# An antibody Fv against a Microviridae nonstructural protein

The starting design was an antibody Fv directed at a nonstructural protein from Microviridae sp. No binding was measured; all structures and effects described here came from a structure prediction model.

Target sequence: MQKSVYAVYDCKAQIFGNPFFALNDGVALRDFSTAATDPASTISQHPVDFSLFKIGMYDDFKGQLMPLEANINLGLASQFTQGELNVS

Starting design: VH: QVQLVQSGAEVKKPGASVKLSCKASGFNFTVYDISWVRQAPGQGLEWMGEIYAYDGDTNYAQKFQGRVTITADTSTSTAYMELSSLRSEDTAVYYCARVRVLFDSSGNFVYAKVLTSWGQGTLVTVSS VL: DIQMTQSPSSLSASVGDKVTITCHASQGIMSQLAWYQQKPGKAPKPLIYADSHLFSGVPSRFSGGGSGADYTLTISSLQPEDFATYYCQQSHDEPWTFGQGTKVEIK

Computed backbone of the complex, before any changes:
């Protein structure tokens, strides 16, 4: 079975955080946006520094990580702390 | 302050349905998932499913698929859980809880999901 | 589904004792584990997220750790208010699952 793999990029430190799995891009983005608005999450402290990326697929039957040709930027945390996110 | 206030206790006969409510306050209802968890008398905790109120997207535990329906009304900040075809083993306290998603930067950003704010629980008794 | 098995199912200890509760997952969960405390008649309360991170307001005598499929909750010096049932919970894959619980009794 293949799972999508995501990571949060810290543009100030220039490093990706630990990868995590989500069912799809929508779920990953939902989780990231929740964290971006939650004061208990460190992402919310500096939302202009953190972006969510899709970085690959993982086949849990074969134990294979399959990176994308290029990482896909799904959004900056500050986009979810502003009026766009709160409207809908 | 974050609060989840649940509807009152219910007594049902086998085969009936029950619909419980969970009214949220003190946070933006649309940006957090709400989970439902039950606990049979003297037993452990069992996750039933969750809803993302923003778009109404739901996920259910396979055990309850086909019997559970979770909905949300964003205009009243209220989540609902309906369980159909009730059986005596469905006798339990039913909780709603807010899902918090955390990314901590203790050196290697740690992704976590946790049930942080719980409602007071609603006892549903199914008896013949 | 990922099954979570706690050990022991119950224990009795004296105030001041060190208590260790273990949680075994049926597969690796990449530290996506939380611990909850539940007192009789009350909703569970979160203690620890991401296997080792304490929630604000949780006393420092509580600690967590582990990796892969095996995790522990430790109470370094048991206090009378720690009488409760403790649950681990994985959030790695849906459905989220809980351990069966560990009841801690104070002698």

Antibody residues are marked HC (heavy chain) or LC (light chain) and numbered sequentially along each chain. Unmarked residues belong to the target.

CDR-H3 made much of the initial interface. HC F103 lay against V8, F20, A35 and I43, while HC Y111 rested on F20 and hydrogen-bonded to D31. Salt bridges joined HC D33, HC E50 and HC D57 to R30, HC K113 to D31, and HC R100 to D38. The light chain touched F21 and K3. Each mutant was built from and compared with the best design so far, the incumbent.

## HC Y52→F, HC V101→T and HC L102→P

The model estimated that these mutations greatly diminished binding, and it found no reliable pose. HC Y52 in CDR-H2 had lain against R30. In CDR-H3, HC V101 had touched D31 and T34, and HC L102 had touched A40 and S41. Threonine adds polarity and proline restricts the backbone, so either may have unsettled the loop.

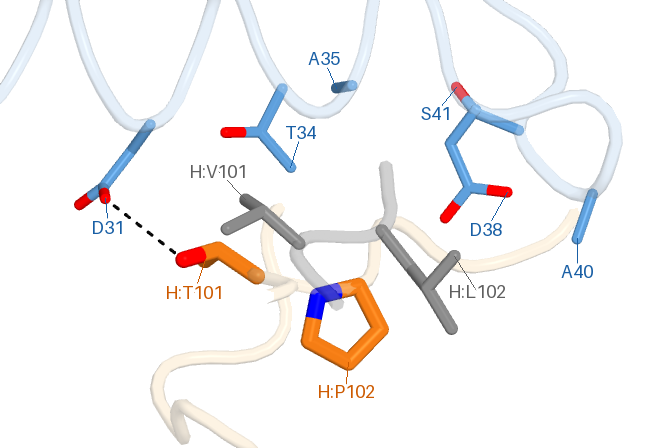
HC V101→T and HC L102→P near D31, T34, A40 and S41, with old side chains gray, new ones orange and target residues blue. Here and below, any dashes link polar atoms that lie close in one sampled model; a bond that most other predictions lack is treated as absent in the text.

## HC V31→A, HC S105→Y and LC H92→W

This mutant was predicted to engage the target more tightly than the incumbent, and replaced it. In CDR-L3, where histidine had touched only F21, LC W92 also reached K3 and Y58 and hydrogen-bonded to K3 and D60. HC Y105 covered T42 and F50, whereas serine had only grazed T42. HC A31 in CDR-H1 kept its backbone bond to T34 and added contact with T37. The larger rings plausibly buried more surface, outweighing lost packing on R30 and A40.

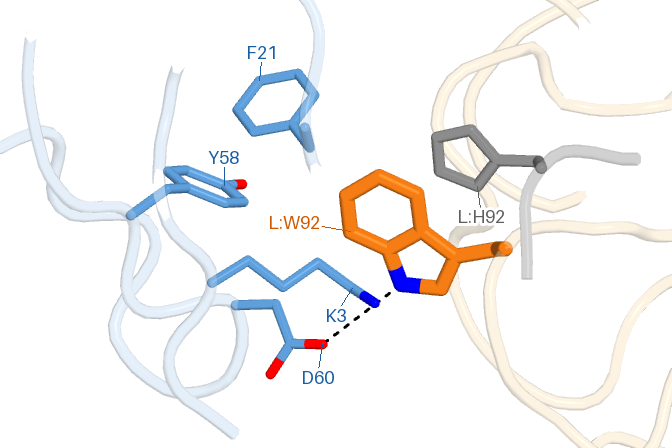
LC H92→W beside K3, F21, Y58 and D60.

## HC D33→Q, HC Y52→E and HC Y111→N

The binder bearing these mutations was expected to stick far worse than the incumbent and could not be placed with confidence. The mutations removed the charge that paired HC D33 with R30, along with the rings lying on R30 and F20. Glutamate could in principle pair with arginine, but evidently did not rescue the combination.

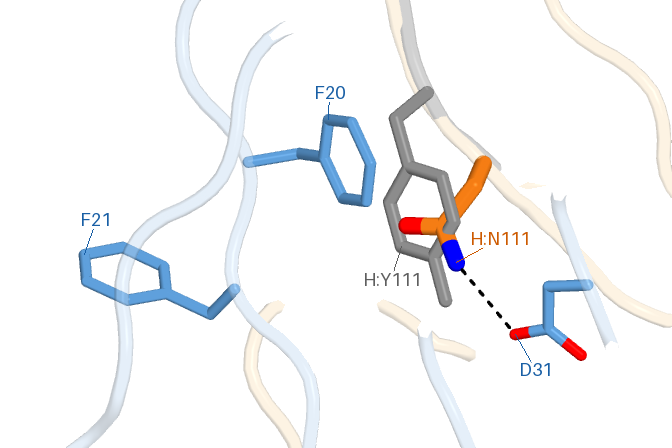
HC Y111→N beside F20, F21 and D31.

## HC F27→Y, HC A31→L and HC Y105→R

The model estimated a large loss of binding, with no dependable pose. HC F27 had made no steady contact. Leucine may have crowded the approach of HC A31 to T34 and T37, and charged arginine may have been a poor substitute for the ring on T42 and F50.

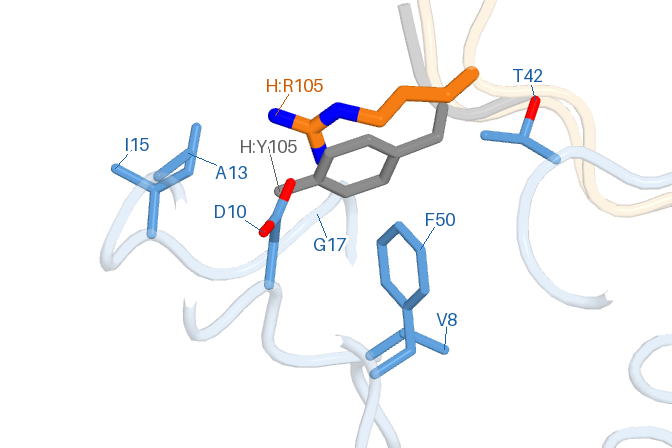
HC Y105→R near V8, D10, T42 and F50.

## HC N28→T, HC D104→N and HC F109→L

This mutant was computed to engage the target more tightly and became the incumbent. Where aspartate had made no steady contact, HC N104 hydrogen-bonded to A40 and T42, probably because an amide can donate to backbone carbonyls and a carboxylate cannot. HC L109 kept contact with V8, exchanged G17 for F50 and formed a backbone bond with N18, although HC Y105 left F50. HC T28 only brushed T37, which asparagine had packed against, and the region around Q82.

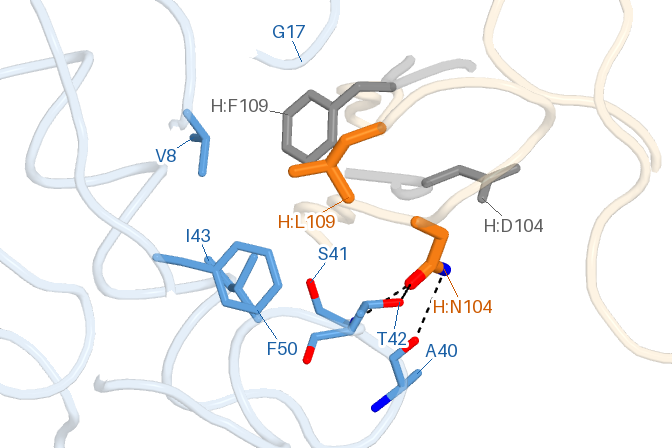
HC F109→L and HC D104→N among V8, G17, A40, T42 and F50.

## HC Y32→H, HC Y105→W and HC Y111→F

With these mutations, the binder was predicted to stick much worse than the incumbent. HC H32 retained T34 but lost the tyrosine's packing and hydrogen bond with D38. HC W105 lacked the bond that tyrosine had by then made to D10, and HC F111 still touched F20 and D31 but could not hydrogen-bond to the latter. Each mutation removed a hydroxyl facing a target aspartate, suggesting that ring packing alone was insufficient.

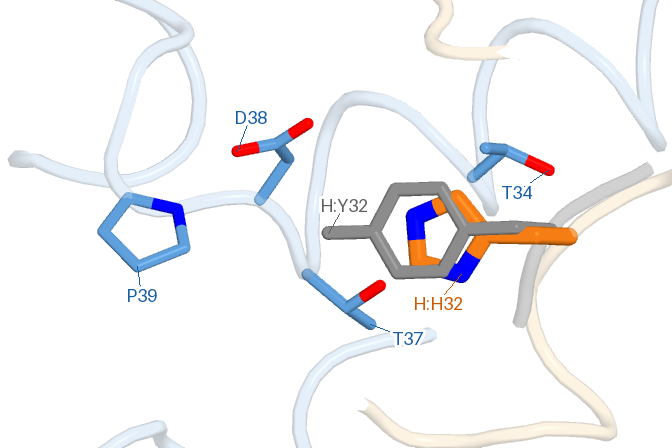
HC Y32→H beside T34, T37, D38 and P39.

## HC Y52→H, HC L109→V and LC D93→N

The model estimated that this combination sharply diminished binding. HC H52 stayed on R30 but lost the incumbent's hydrogen bond to Q82. HC V109 touched G17 in place of V8 and F50, perhaps for lack of reach, and its backbone bond to N18 disappeared. LC N93 escaped a like charge at D60 and touched M1, but reduced the K3 salt bridge to a neutral hydrogen bond.

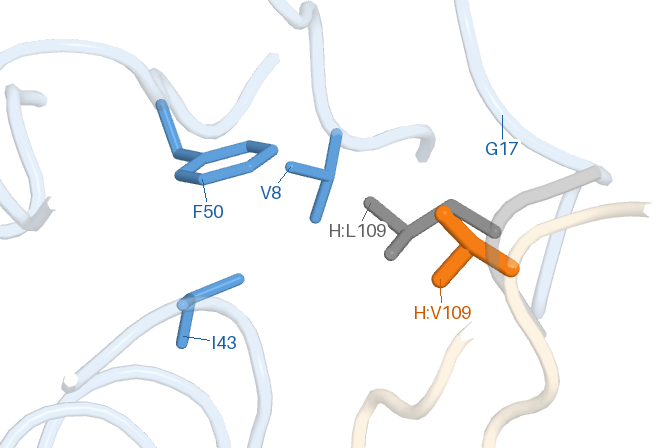
HC L109→V near V8, G17, I43 and F50.

## HC Y52→E, HC Y111→D and LC W92→Y

This mutant was expected to engage the target far less tightly than the incumbent, and its placement was uncertain. It gave up the tyrosines on R30 and F20 and shrank the ring spanning K3, F21 and Y58. Aspartate at HC 111 would also have faced D31, a likely repulsion.

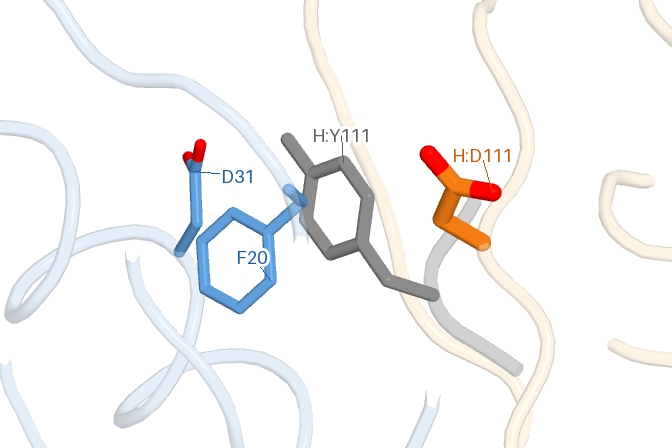
HC Y111→D beside F20 and D31.

## HC A31→P, HC Y32→V and HC L109→N

The binder bearing these mutations was modelled as sticking far worse than the incumbent, without a credible pose. Proline may have distorted CDR-H1 where its backbone bonded to T34, and valine could not supply the tyrosine's bond to D38. Asparagine would have put a polar group against hydrophobic V8 and F50.

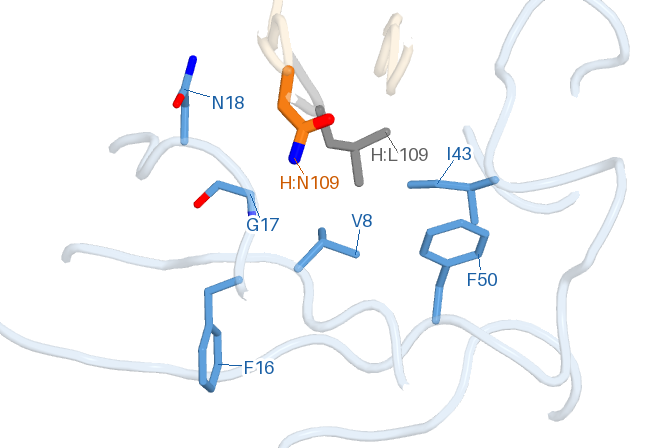
HC L109→N near V8, N18, I43 and F50.

## HC D33→Q, HC N104→S and HC N108→M

The model estimated that these mutations diminished binding. HC Q33 touched R30 without a salt bridge, and HC D57 lost its bridge as well. The shorter HC S104 scarcely reached A40 and T42. HC M108 still lay on G17 and N18 but lacked the asparagine's hydrogen bonds to F16 and N18. Mere contact apparently did not replace these polar pairings.

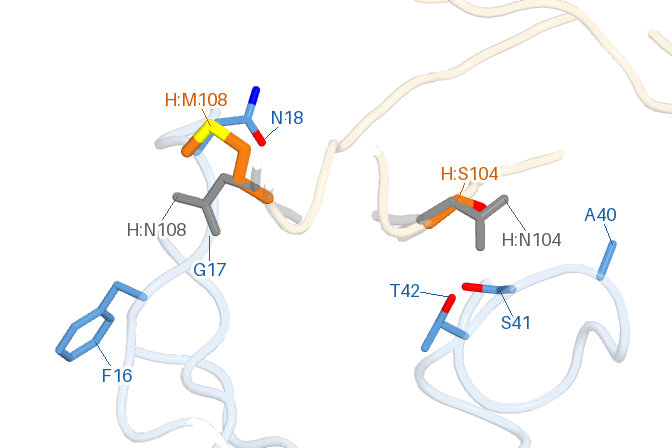
HC N108→M and HC N104→S near F16, G17, N18, A40 and T42.

## HC T28→W, HC T30→S and HC L102→Y

This mutant was predicted to engage the target less tightly than the incumbent. HC W28 packed against T37, but HC A31 lost that contact, and HC S30 did not keep the threonine's hydrogen bonds to Q82. HC Y102 held A40 and lost S41, while HC F103 lost a backbone bond to T42. The added bulk may have shifted both loops.

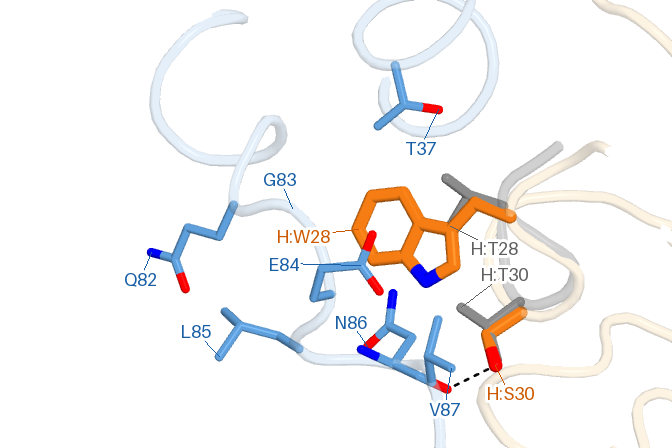
HC T28→W and HC T30→S near T37, Q82, G83 and L85.

## HC R100→G, HC V110→T and LC H53→F

The binder bearing these mutations was predicted to stick better than the incumbent and was carried forward. Glycine surrendered the salt bridge to D38, but HC R98 took it over, perhaps using the vacated space. HC T110 hydrogen-bonded to N18, which valine had barely met, while HC N108 lost its own bond to that residue. LC 53 in CDR-L2 made no steady contact before or after, so the contacts left its role unexplained.

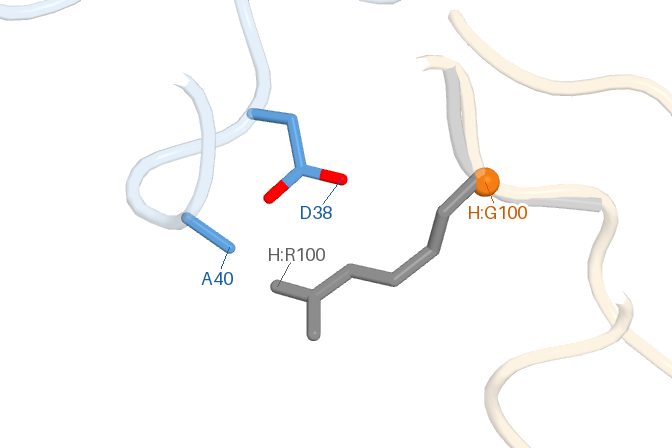
HC R100→G beside D38 and A40.

## HC Y52→S, HC V101→L and HC L109→G

The model estimated a steep fall in binding and settled on no clear pose. Serine and glycine removed the side chains that had covered R30, V8 and F50. Leucine may have been too long for the place valine occupied against the helix at D31, T34 and A35.

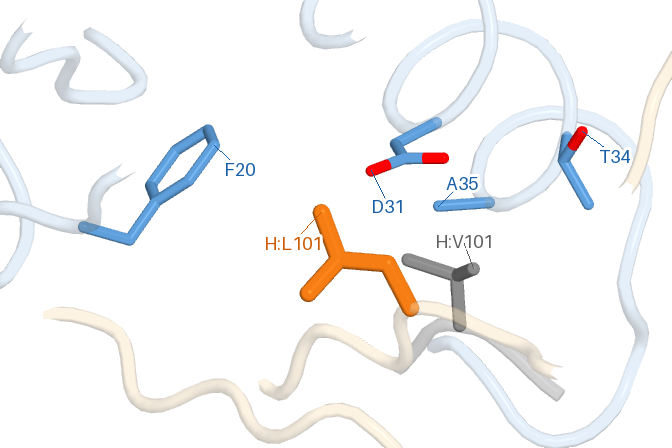
HC V101→L beside F20, D31, T34 and A35.

## HC L102→I, HC F103→P and HC T110→I

This mutant was computed to engage the target much less tightly than the incumbent, with no trustworthy pose. Proline removed both the ring of HC F103 and its backbone NH, probably disrupting packing and bonding around S41 and T42 together. Isoleucine altered the branching beside A40 and S41 at HC 102 and removed the hydroxyl facing N18 at HC 110.

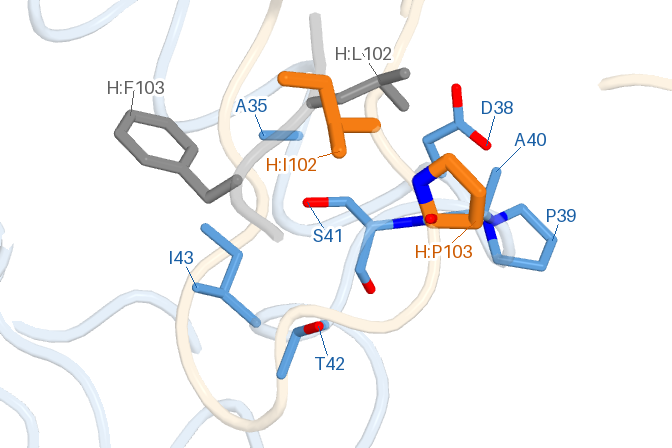
HC F103→P and HC L102→I, overlaid on the incumbent's pose, near A35, A40, S41, T42 and I43.

## HC F27→Y, HC L102→F and HC Y111→W

With these mutations, the binder was expected to stick far worse than the incumbent and could not be reliably positioned. All enlarged a side chain. HC F27 had by then bonded to N86 through its backbone, so the effect of an added hydroxyl was unclear. The bigger groups may have fitted poorly against A40 and S41, or between F20 and D31.

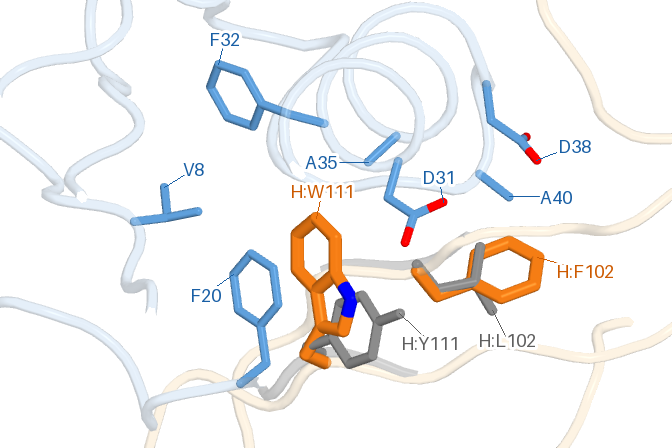
HC Y111→W and HC L102→F near F20, D31, A35 and A40.

## HC A31→L, HC V101→S and HC F103→D

The model estimated that these mutations severely diminished binding, leaving the pose unresolved. Leucine may have crowded T34, T37 and Q82, and serine offered less nonpolar surface to the helix. Aspartate would have placed a charge among V8, F20, A35 and I43, where shedding its water should be costly.

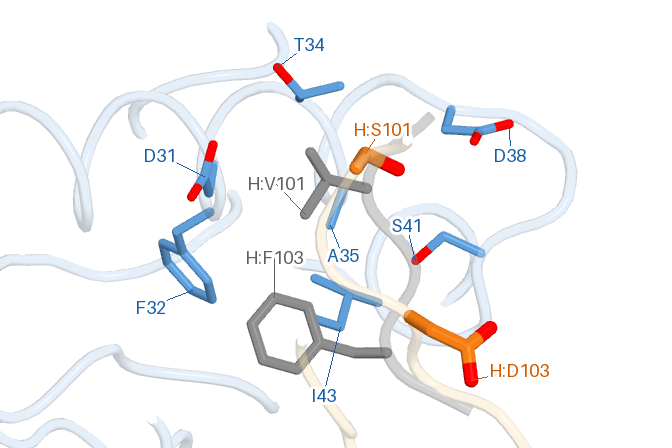
HC F103→D and HC V101→S near D31, T34, A35 and I43.

## The final design

The best design combined HC N28→T, HC V31→A, HC R100→G, HC D104→N, HC S105→Y, HC F109→L, HC V110→T, LC H53→F and LC H92→W. It was predicted to bind far better than the start, although its interface was modelled with only moderate confidence.

Final sequence: VH: QVQLVQSGAEVKKPGASVKLSCKASGFTFTAYDISWVRQAPGQGLEWMGEIYAYDGDTNYAQKFQGRVTITADTSTSTAYMELSSLRSEDTAVYYCARVGVLFNYSGNLTYAKVLTSWGQGTLVTVSS VL: DIQMTQSPSSLSASVGDKVTITCHASQGIMSQLAWYQQKPGKAPKPLIYADSFLFSGVPSRFSGGGSGADYTLTISSLQPEDFATYYCQQSWDEPWTFGQGTKVEIK

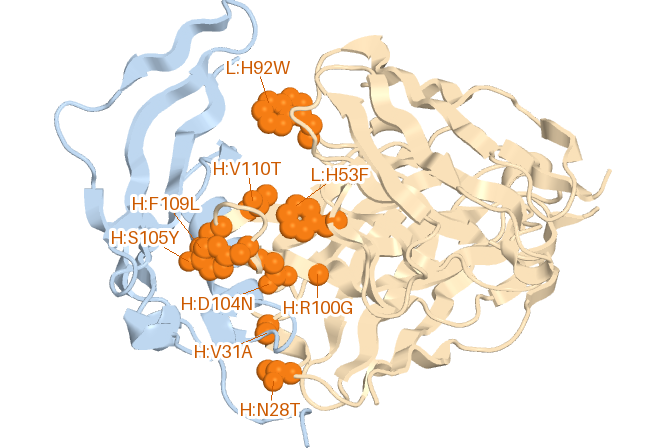
The final complex, with the target pale blue, the binder pale orange and side chains that differ from the start shown as orange spheres.

## What the target wanted

Because mutations always came in groups, preferences at single positions remained inferences. The predictions favored a closely fitted nonpolar core in CDR-H3: HC F103 among V8, F20, A35 and I43, HC L109 on V8 and F50, HC V101 on the helix and HC L102 beside A40 and S41.

Around that core, they favored tyrosines that both packed and hydrogen-bonded, with HC Y32 facing D38, HC Y52 on R30 and Q82, HC Y105 facing D10 and HC Y111 facing D31. Small polar side chains suited the target's loops: HC N104 at A40, HC N108 and HC T110 around N18, and HC T28 and HC T30 near Q82. Alanine suited HC 31, and tryptophan at LC 92 covered K3 and F21. Complementary charges paired HC D33 and HC D57 with R30, HC K113 with D31, HC R98 with D38 and LC D93 with K3.

The predictions disfavored combinations that put proline in the contact loops, introduced polar or charged groups into the core, added bulk at HC 31, 101, 102 or 111, or removed hydroxyls from the contacting tyrosines.